How can a small protein hold a surface where oily side chains lie among charged ones, beside a strand whose backbone offers hydrogen bonds? That is the problem posed by this site on a polyketide cyclase / dehydrase and lipid transport protein from Pseudonocardiaceae.

Target sequence: MPMPVVPLNAAQANQLFKEFTTWMVHSVPADWEQLFLTFRAVGDYVELTGRVVTVLGTARPWTPPERAVDFFVDLRDSMAKPDEGAWTTVRYHLTHPGGYSAEYDWDGEPDWDHVPPAEFFRQEMERYPRTGEHAEWLRARG

Starting minibinder, 65 residues: NEEDAGLSPEERRFKRLMRLMREMREARENGTFNPDKYSFDGDDEETIIEKGSILIVHYKFNFDF

Folding the sequences together gives this model.
Amino acid sequence: MPMPVVPLNAAQANQLFKEFTTWMVHSVPADWEQLFLTFRAVGDYVELTGRVVTVLGTARPWTPPERAVDFFVDLRDSMAKPDEGAWTTVRYHLTHPGGYSAEYDWDGEPDWDHVPPAEFFRQEMERYPRTGEHAEWLRARG
Amino acid sequence: NEEDAGLSPEERRFKRLMRLMREMREARENGTFNPDKYSFDGDDEETIIEKGSILIVHYKFNFDF
Repeated sequence: MPMPVVPLNAAQANQLFKEFTTWMVHSVPADWEQLFLTFRAVGDYVELTGRVVTVLGTARPWTPPERAVDFFVDLRDSMAKPDEGAWTTVRYHLTHPGGYSAEYDWDGEPDWDHVPPAEFFRQEMERYPRTGEHAEWLRARG
Repeated sequence: NEEDAGLSPEERRFKRLMRLMREMREARENGTFNPDKYSFDGDDEETIIEKGSILIVHYKFNFDF
């Protein structure tokens, strides 16, 4: 097994989000003013959903490029901590021309579109062991 | 060898991003990681807010090149 990896912190993740955003905006509708991405994960189960708000104020669902999932999966793995696990939801918010925020949820159960099969919750606990009480929903589900 | 022939500019950018993530991981694993190597112009406007298990980071990117 590889030696334990020092986790990437949120400030370092900002550098990666700048590069991710530079790539992703080429897929966003030209009249965008705000973009929201929500990534939810346990184990190998993932949900990535988007919403765009246009300059006219119209808000609608928007499907991110499929490969954006690869970025979020790798980011989550890079930020995982020994005995504290990984965040299970990140909410990405981009405001034209370059306002950015990320909200990471380390303890809460994601607001799933579809509740994952139980095996993914067990997979999560095996991959990212946790010793605190903050993820009791994870143990209840697996 | 890695071969970029036939890749769109968007595909090349994504490949670069994933390579960067891999390189950063390797550096952290072998103890050579230098966060100063990855500084961005927007660092001065970073705000980090922690409320329990929620971490919020605000940042201003400079996208107009």

The binder lays its first helix against the target's helices and pairs its second strand with the target's strand. Every structure and every effect on binding described here is computed rather than measured. Each round alters the parent sequence, meaning the best design up to that point.

## Round 1: Positions 55 and 63

Q: Would a variant with Leu55 to Ile and Phe63 to Tyr be predicted to bind less well than the parent sequence?

A: No, about as well. In the parent, strand residue Leu55 pairs its backbone with the target's Tyr104 and rests against it, while loop residue Phe63 touches the target's Thr21 and Gly98. Both changes are chemically mild, but the variant cannot be placed reliably, so its contacts are unknown. Neither change is kept.

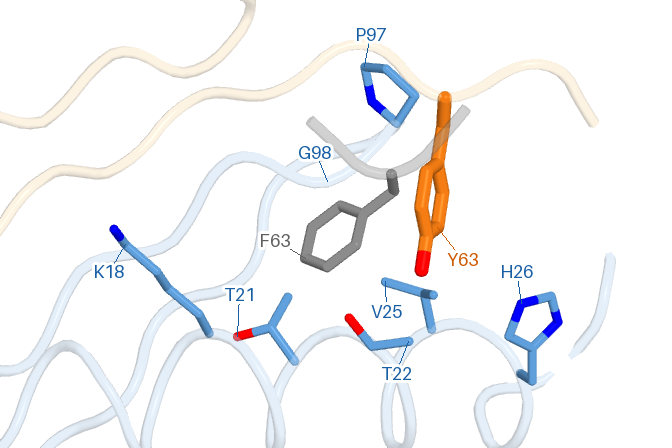
Phe63 to Tyr, with the old side chain gray, the new one orange and target residues, including Thr21, Val25 and Gly98, blue. In every panel, a dashed line is a polar contact in that particular model; some don't hold up in repeat predictions, and the text doesn't count them.

## Round 2: Position 14

Q: How does Phe14 to Leu rate as a change to predicted binding?

A: Neutral, most likely. Leucine sits against the target's Trp23 and Arg67 as phenylalanine does, which suggests that this helix position does not need an aromatic ring. Elsewhere, the binder's Glu10 loses a backbone hydrogen bond to target Trp23. The parent sequence stands.

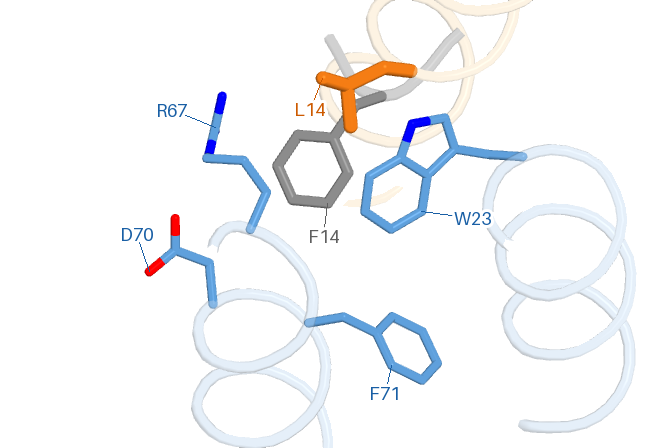
Phe14 to Leu beside target Trp23, Arg67, Asp70 and Phe71.

## Round 3: Position 29

Q: Does Glu29 to Tyr leave the predicted affinity intact?

A: Yes, it is expected to stay about the same. Glu29, on the binder's helix, touches Val5 near the start of the target chain. The variant's placement is too uncertain to show what the tyrosine does, and the change is not carried forward.

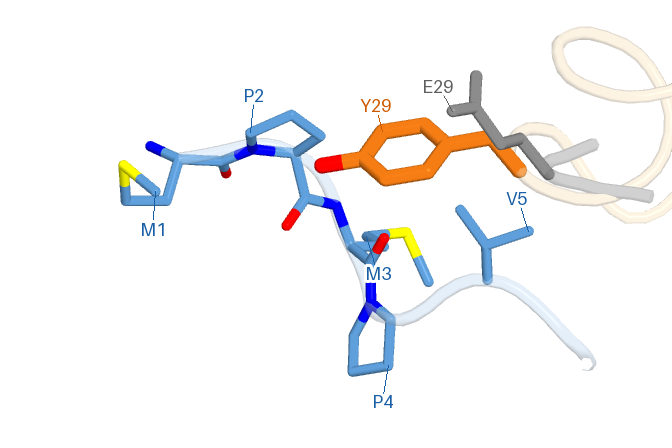
Glu29 to Tyr, overlaid on the earlier design's pose, near target Met1 through Val5.

## Round 4: Positions 14 and 40

Q: Would Phe14 to His with Phe40 to Met be expected to weaken binding?

A: No, the variant is predicted to bind about as well. His14 stays against the target's Trp23 and Arg67 and adds a hydrogen bond to the arginine. In a binder loop, Met40 keeps the contact with target Gln15 and also reaches Asn14. The binder's Glu10, however, lets go of target Trp23 and His26, so gains and losses may cancel. Both changes are set aside.

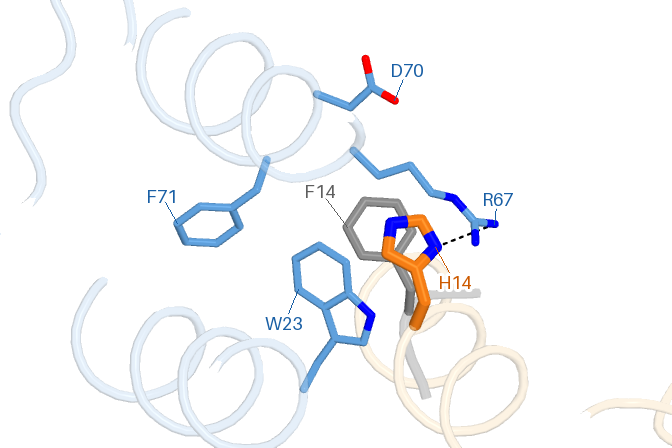
Phe14 to His with target Trp23, Arg67, Asp70 and Phe71.

## Round 5: Position 61

Q: What is the predicted effect of Phe61 to Asp on binding?

A: Harmful, most likely. From a loop after the binder's second strand, Phe61 nestles among the target's Phe17, Lys18, Thr21 and Tyr100, and its backbone bonds to that of Gly98. The variant has no dependable placement, but a short, charged aspartate is probably a poor substitute for a ring covering so much nonpolar surface. Phe61 stays.

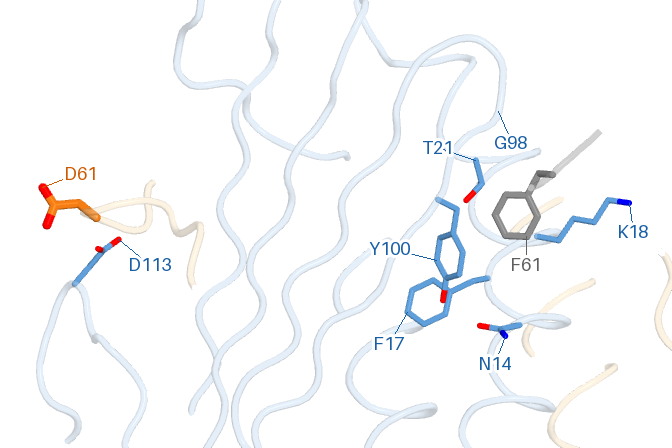
Phe61 to Asp, overlaid on the earlier design's pose, among target Phe17, Lys18, Thr21 and Tyr100.

## Round 6: Position 17

Q: Is the modelled affinity preserved after Leu17 to Phe?

A: No, it is predicted to drop. Leu17 points from the binder's helix into a largely oily patch formed by the target's Leu16, Glu19, Phe20 and Phe71. Phenylalanine is oily too, so its greater bulk and flat shape may be the difficulty, though no trustworthy model of the complex confirms this. The parent keeps leucine.

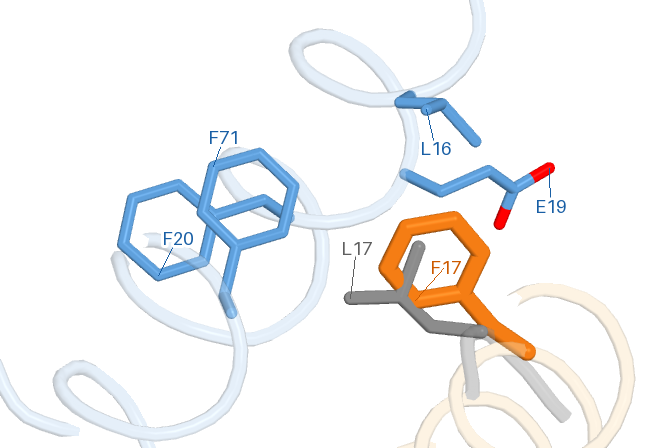
Leu17 to Phe among target Leu16, Glu19, Phe20 and Phe71.

## Round 7: Position 13

Q: Would the Arg13 to Pro variant be predicted to bind less well than the parent sequence?

A: No, about as well. Arg13 lies along the target's Thr22, Trp23 and His26 and hydrogen bonds to the histidine, whereas proline touches only Trp23. The lost contacts seem to matter little here, and proline may be tolerated because it falls near the start of the helix. The change is not adopted.

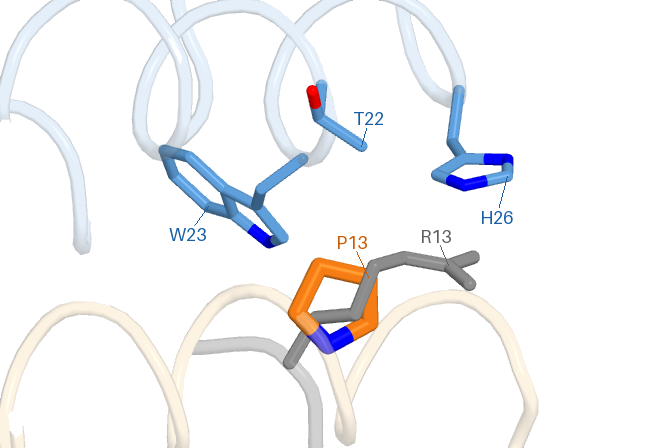
Arg13 to Pro beside target Thr22, Trp23 and His26.

## Round 8: Positions 1 and 14

Q: How do Asn1 to Asp and Phe14 to Glu together rate for predicted binding?

A: Beneficial, most likely. Binder residue 1 has no lasting contact with the target in either form. Glu14 still touches target Trp23 and now makes a salt bridge with Arg67, offering a negative charge that phenylalanine, leucine and histidine lack. Nearby, the binder's Leu17 trades target Phe71 for Trp23. The charge pairing is a plausible cause, although this round cannot separate the two changes. Both enter the parent sequence.

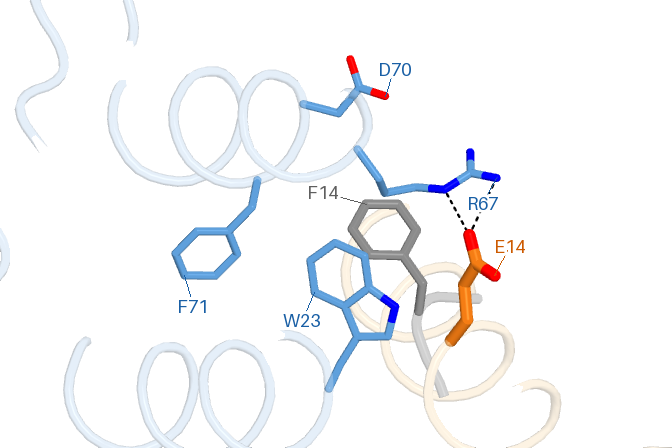
Phe14 to Glu near target Trp23, Arg67, Asp70 and Phe71.

## Round 9: Positions 24 and 55

Q: Do Met24 to Pro and Leu55 to Lys leave the predicted affinity intact?

A: No, the computed affinity falls sharply. In the parent, Met24 touches the target's Leu16, and Leu55 lies against its Ala10 and Tyr104. The variant cannot be positioned with confidence. Proline well inside a helix breaks backbone hydrogen bonding, and lysine brings a charge to a nonpolar contact, so either or both could be responsible. Neither is kept.

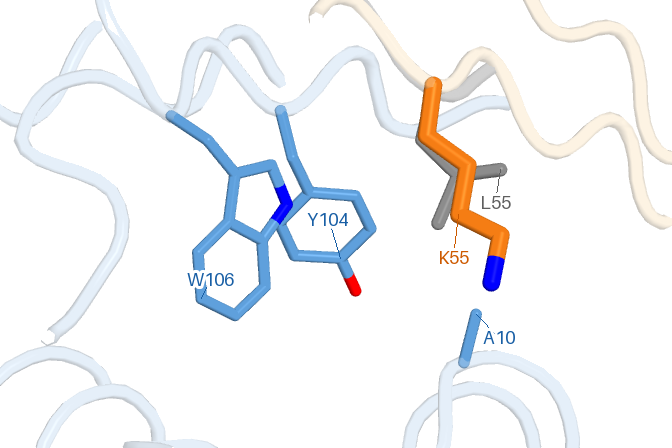
Leu55 to Lys with target Ala10, Tyr104 and Trp106.

## Round 10: Position 33

Q: How does Phe33 to Ile rate as a change to modelled binding?

A: Harmful, most likely. Phe33, in the loop after the binder's helix, leans on the target's Leu8. The shorter, branched isoleucine may fail to reach it or may support the loop less well, but the variant's position is too doubtful to tell. Phe33 remains.

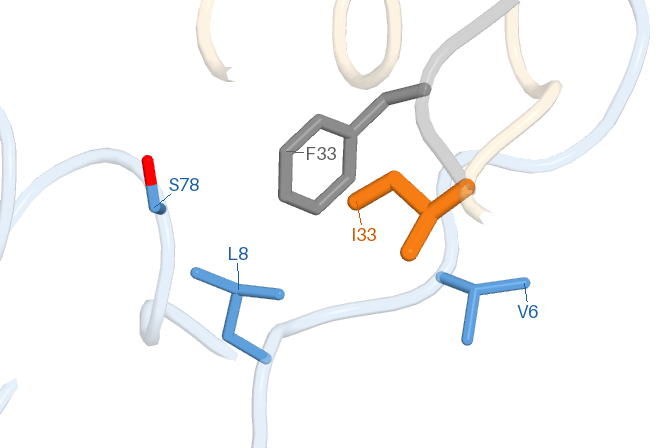
Phe33 to Ile near target Val6, Leu8 and Ser78.

## Round 11: Position 46

Q: Would the Glu46 to Leu variant be expected to bind less well than the parent sequence?

A: No, it is predicted to bind better. On the binder's first strand, Glu46 touches target Ala11 and hydrogen bonds to Asn14. Leucine gives up that bond and fits against both residues, perhaps covering them without the cost of partly burying a charge. Contacts shift farther away too, with the binder's Met24 and Arg28 gaining holds on target Asp74. Leu46 joins the parent sequence.

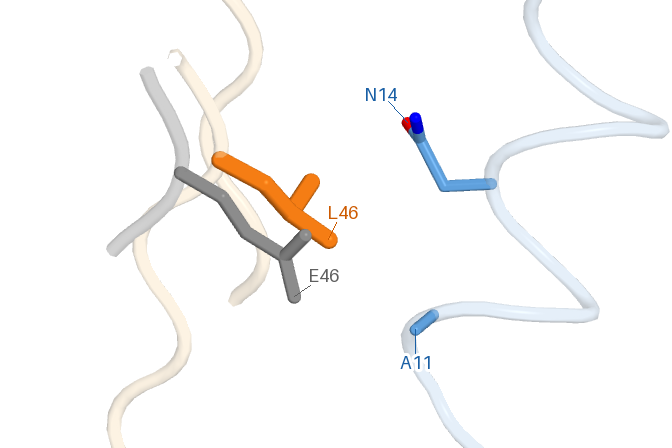
Glu46 to Leu beside target Ala11 and Asn14.

## Round 12: Position 10

Q: Does Glu10 to Asn leave the computed affinity where it is?

A: No, predicted affinity actually increases, and by a large margin. Glu10, early in the binder's helix, only grazes the target's His26. Asn10 settles against that residue and hydrogen bonds both to its backbone and to target Ser27. A shorter side chain whose amide can donate as well as accept hydrogen bonds appears to suit this spot. The binder's Arg13 loses its own bond to His26, while Leu17 regains target Phe71. Asn10 is carried forward.

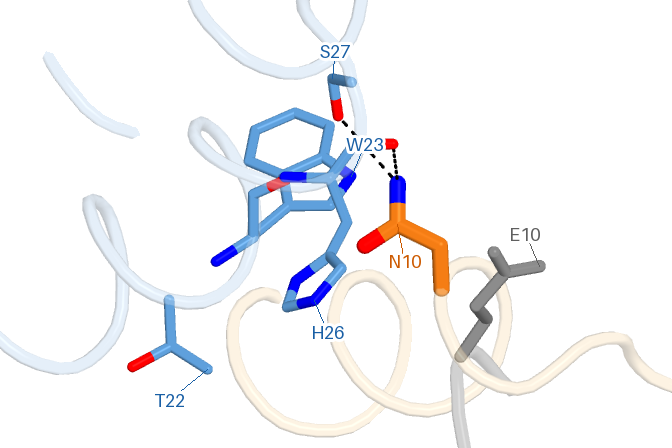
Glu10 to Asn with target Thr22, Trp23, His26 and Ser27.

## Round 13: Positions 16 and 48

Q: Would a variant with Arg16 to Ser and Ile48 to Val be predicted to bind less well?

A: Yes, less well. On the helix, Arg16 forms a salt bridge with the target's Glu19, whereas serine finds no consistent partner. On the first strand, Val48 touches target Ala10 as isoleucine does. The lost bridge is the more obvious suspect, but neither change is tested alone, and the binder's Asn10 also exchanges its bonds to target His26 and Ser27 for one to the Trp23 backbone. The parent is unchanged.

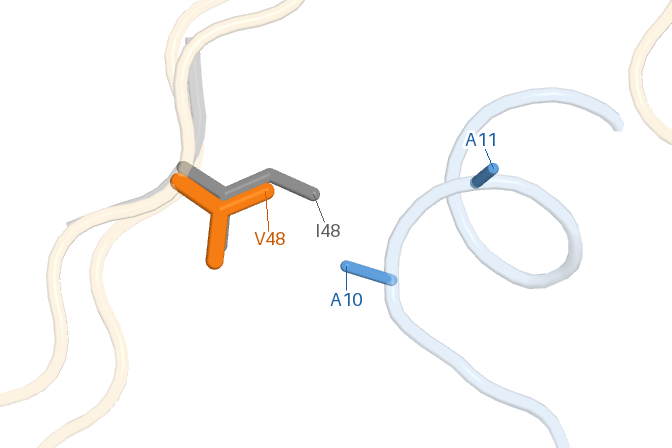
Ile48 to Val beside target Ala10 and Ala11.

## Round 14: Position 14

Q: How does Glu14 to Phe rate for predicted binding?

A: Very harmful, most likely. This restores the starting residue while leaving Asp1 in place, so it isolates position 14. Both side chains lie against the target's Trp23 and Arg67, and the current parent's model shows no salt bridge here, so the direct contacts do not explain the loss. Glutamate may still benefit from the arginine's nearby charge. It may also help seat the helix, since with phenylalanine the binder's Asn10 loses its bonds to the target's His26 backbone and Ser27 and forms others. Glu14 stays.

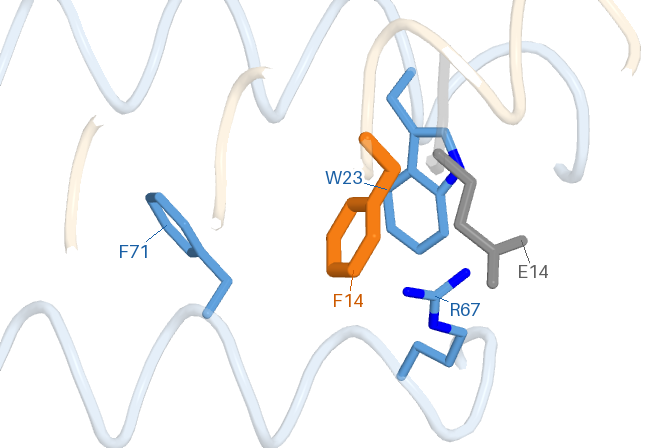
Glu14 to Phe near target Trp23, Arg67 and Phe71.

## Round 15: Positions 29 and 53

Q: Is the predicted affinity intact after Glu29 to Trp and Ser53 to Arg?

A: No, it is expected to drop. Helix position 29 has no stable target contact before or after. In the loop leading into the second strand, Arg53 keeps serine's backbone bond to target Trp106, adds salt bridges to Glu84 and Asp107, and touches His134. These gains do not account for the result. An exposed tryptophan could be costly, as could the binder's Arg28 losing its salt bridge to target Asp74 and hydrogen bond to Ser78. Neither change is retained.

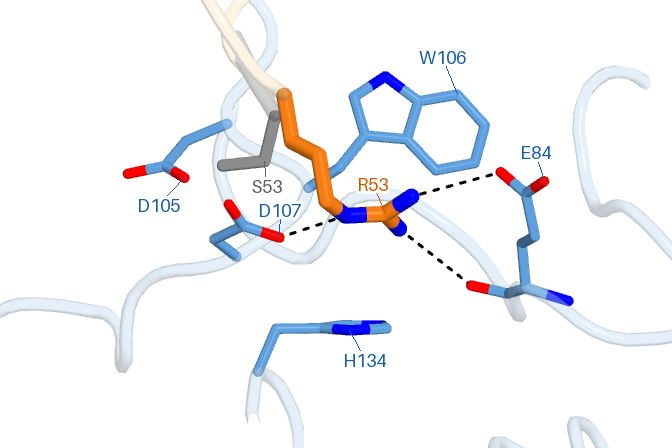
Ser53 to Arg among target Glu84, Trp106, Asp107 and His134.

## Round 16: Position 39

Q: Would the Ser39 to Gly variant be expected to bind less well than the parent sequence?

A: Yes, weaker binding is predicted. Either residue merely brushes the target's Gln12 and Gln15, so local contacts offer no explanation. Glycine may loosen this binder loop. Farther off, the binder's Asn10 again loses its bonds to target His26 and Ser27, and Glu14 leaves target Arg67. Serine is kept.

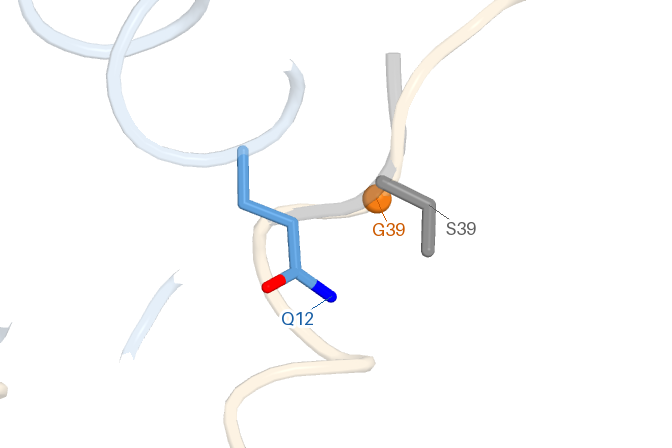
Ser39 to Gly beside target Gln12.

## What the target wants

The best design overall carries Asn1 to Asp, Glu10 to Asn, Phe14 to Glu and Glu46 to Leu. Its interface is modelled with confidence, and it is predicted to bind far better than the starting design.

Final sequence: DEEDAGLSPNERREKRLMRLMREMREARENGTFNPDKYSFDGDDELTIIEKGSILIVHYKFNFDF

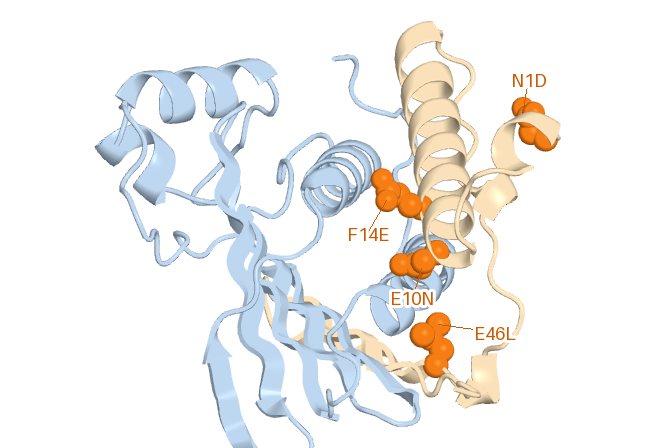
The whole final complex, with the target pale blue, the binder pale orange and the side chains that differ from the start as orange spheres.

The predictions favor a binder helix with a nonpolar middle and well-matched polar residues around it. Leu17, Met21 and Met24 cover the target's patch around Leu16, Phe20 and Phe71. The strongest single-position evidence supports a short amide at 10, bonding to target His26 and Ser27, and glutamate at 14, beside target Arg67. Arginines at 16, 25 and 28 meet the target's acidic Glu19, Asp74 and Asp77, though none is tested alone.

Along the strands, the predictions favor a design that pairs binder residues 53 to 59 with the target's backbone from Tyr100 to Trp106. They prefer leucine to glutamate at 46, and phenylalanine to the replacements tried at loop positions 33 and 61.

They disfavor phenylalanine at 14 or 17, aspartate at 61, glycine at 39, and proline at 24 combined with lysine at 55. Extra salt bridges do not guarantee better predicted binding, and even a distant change can disturb the hydrogen bonds made by the binder's Asn10.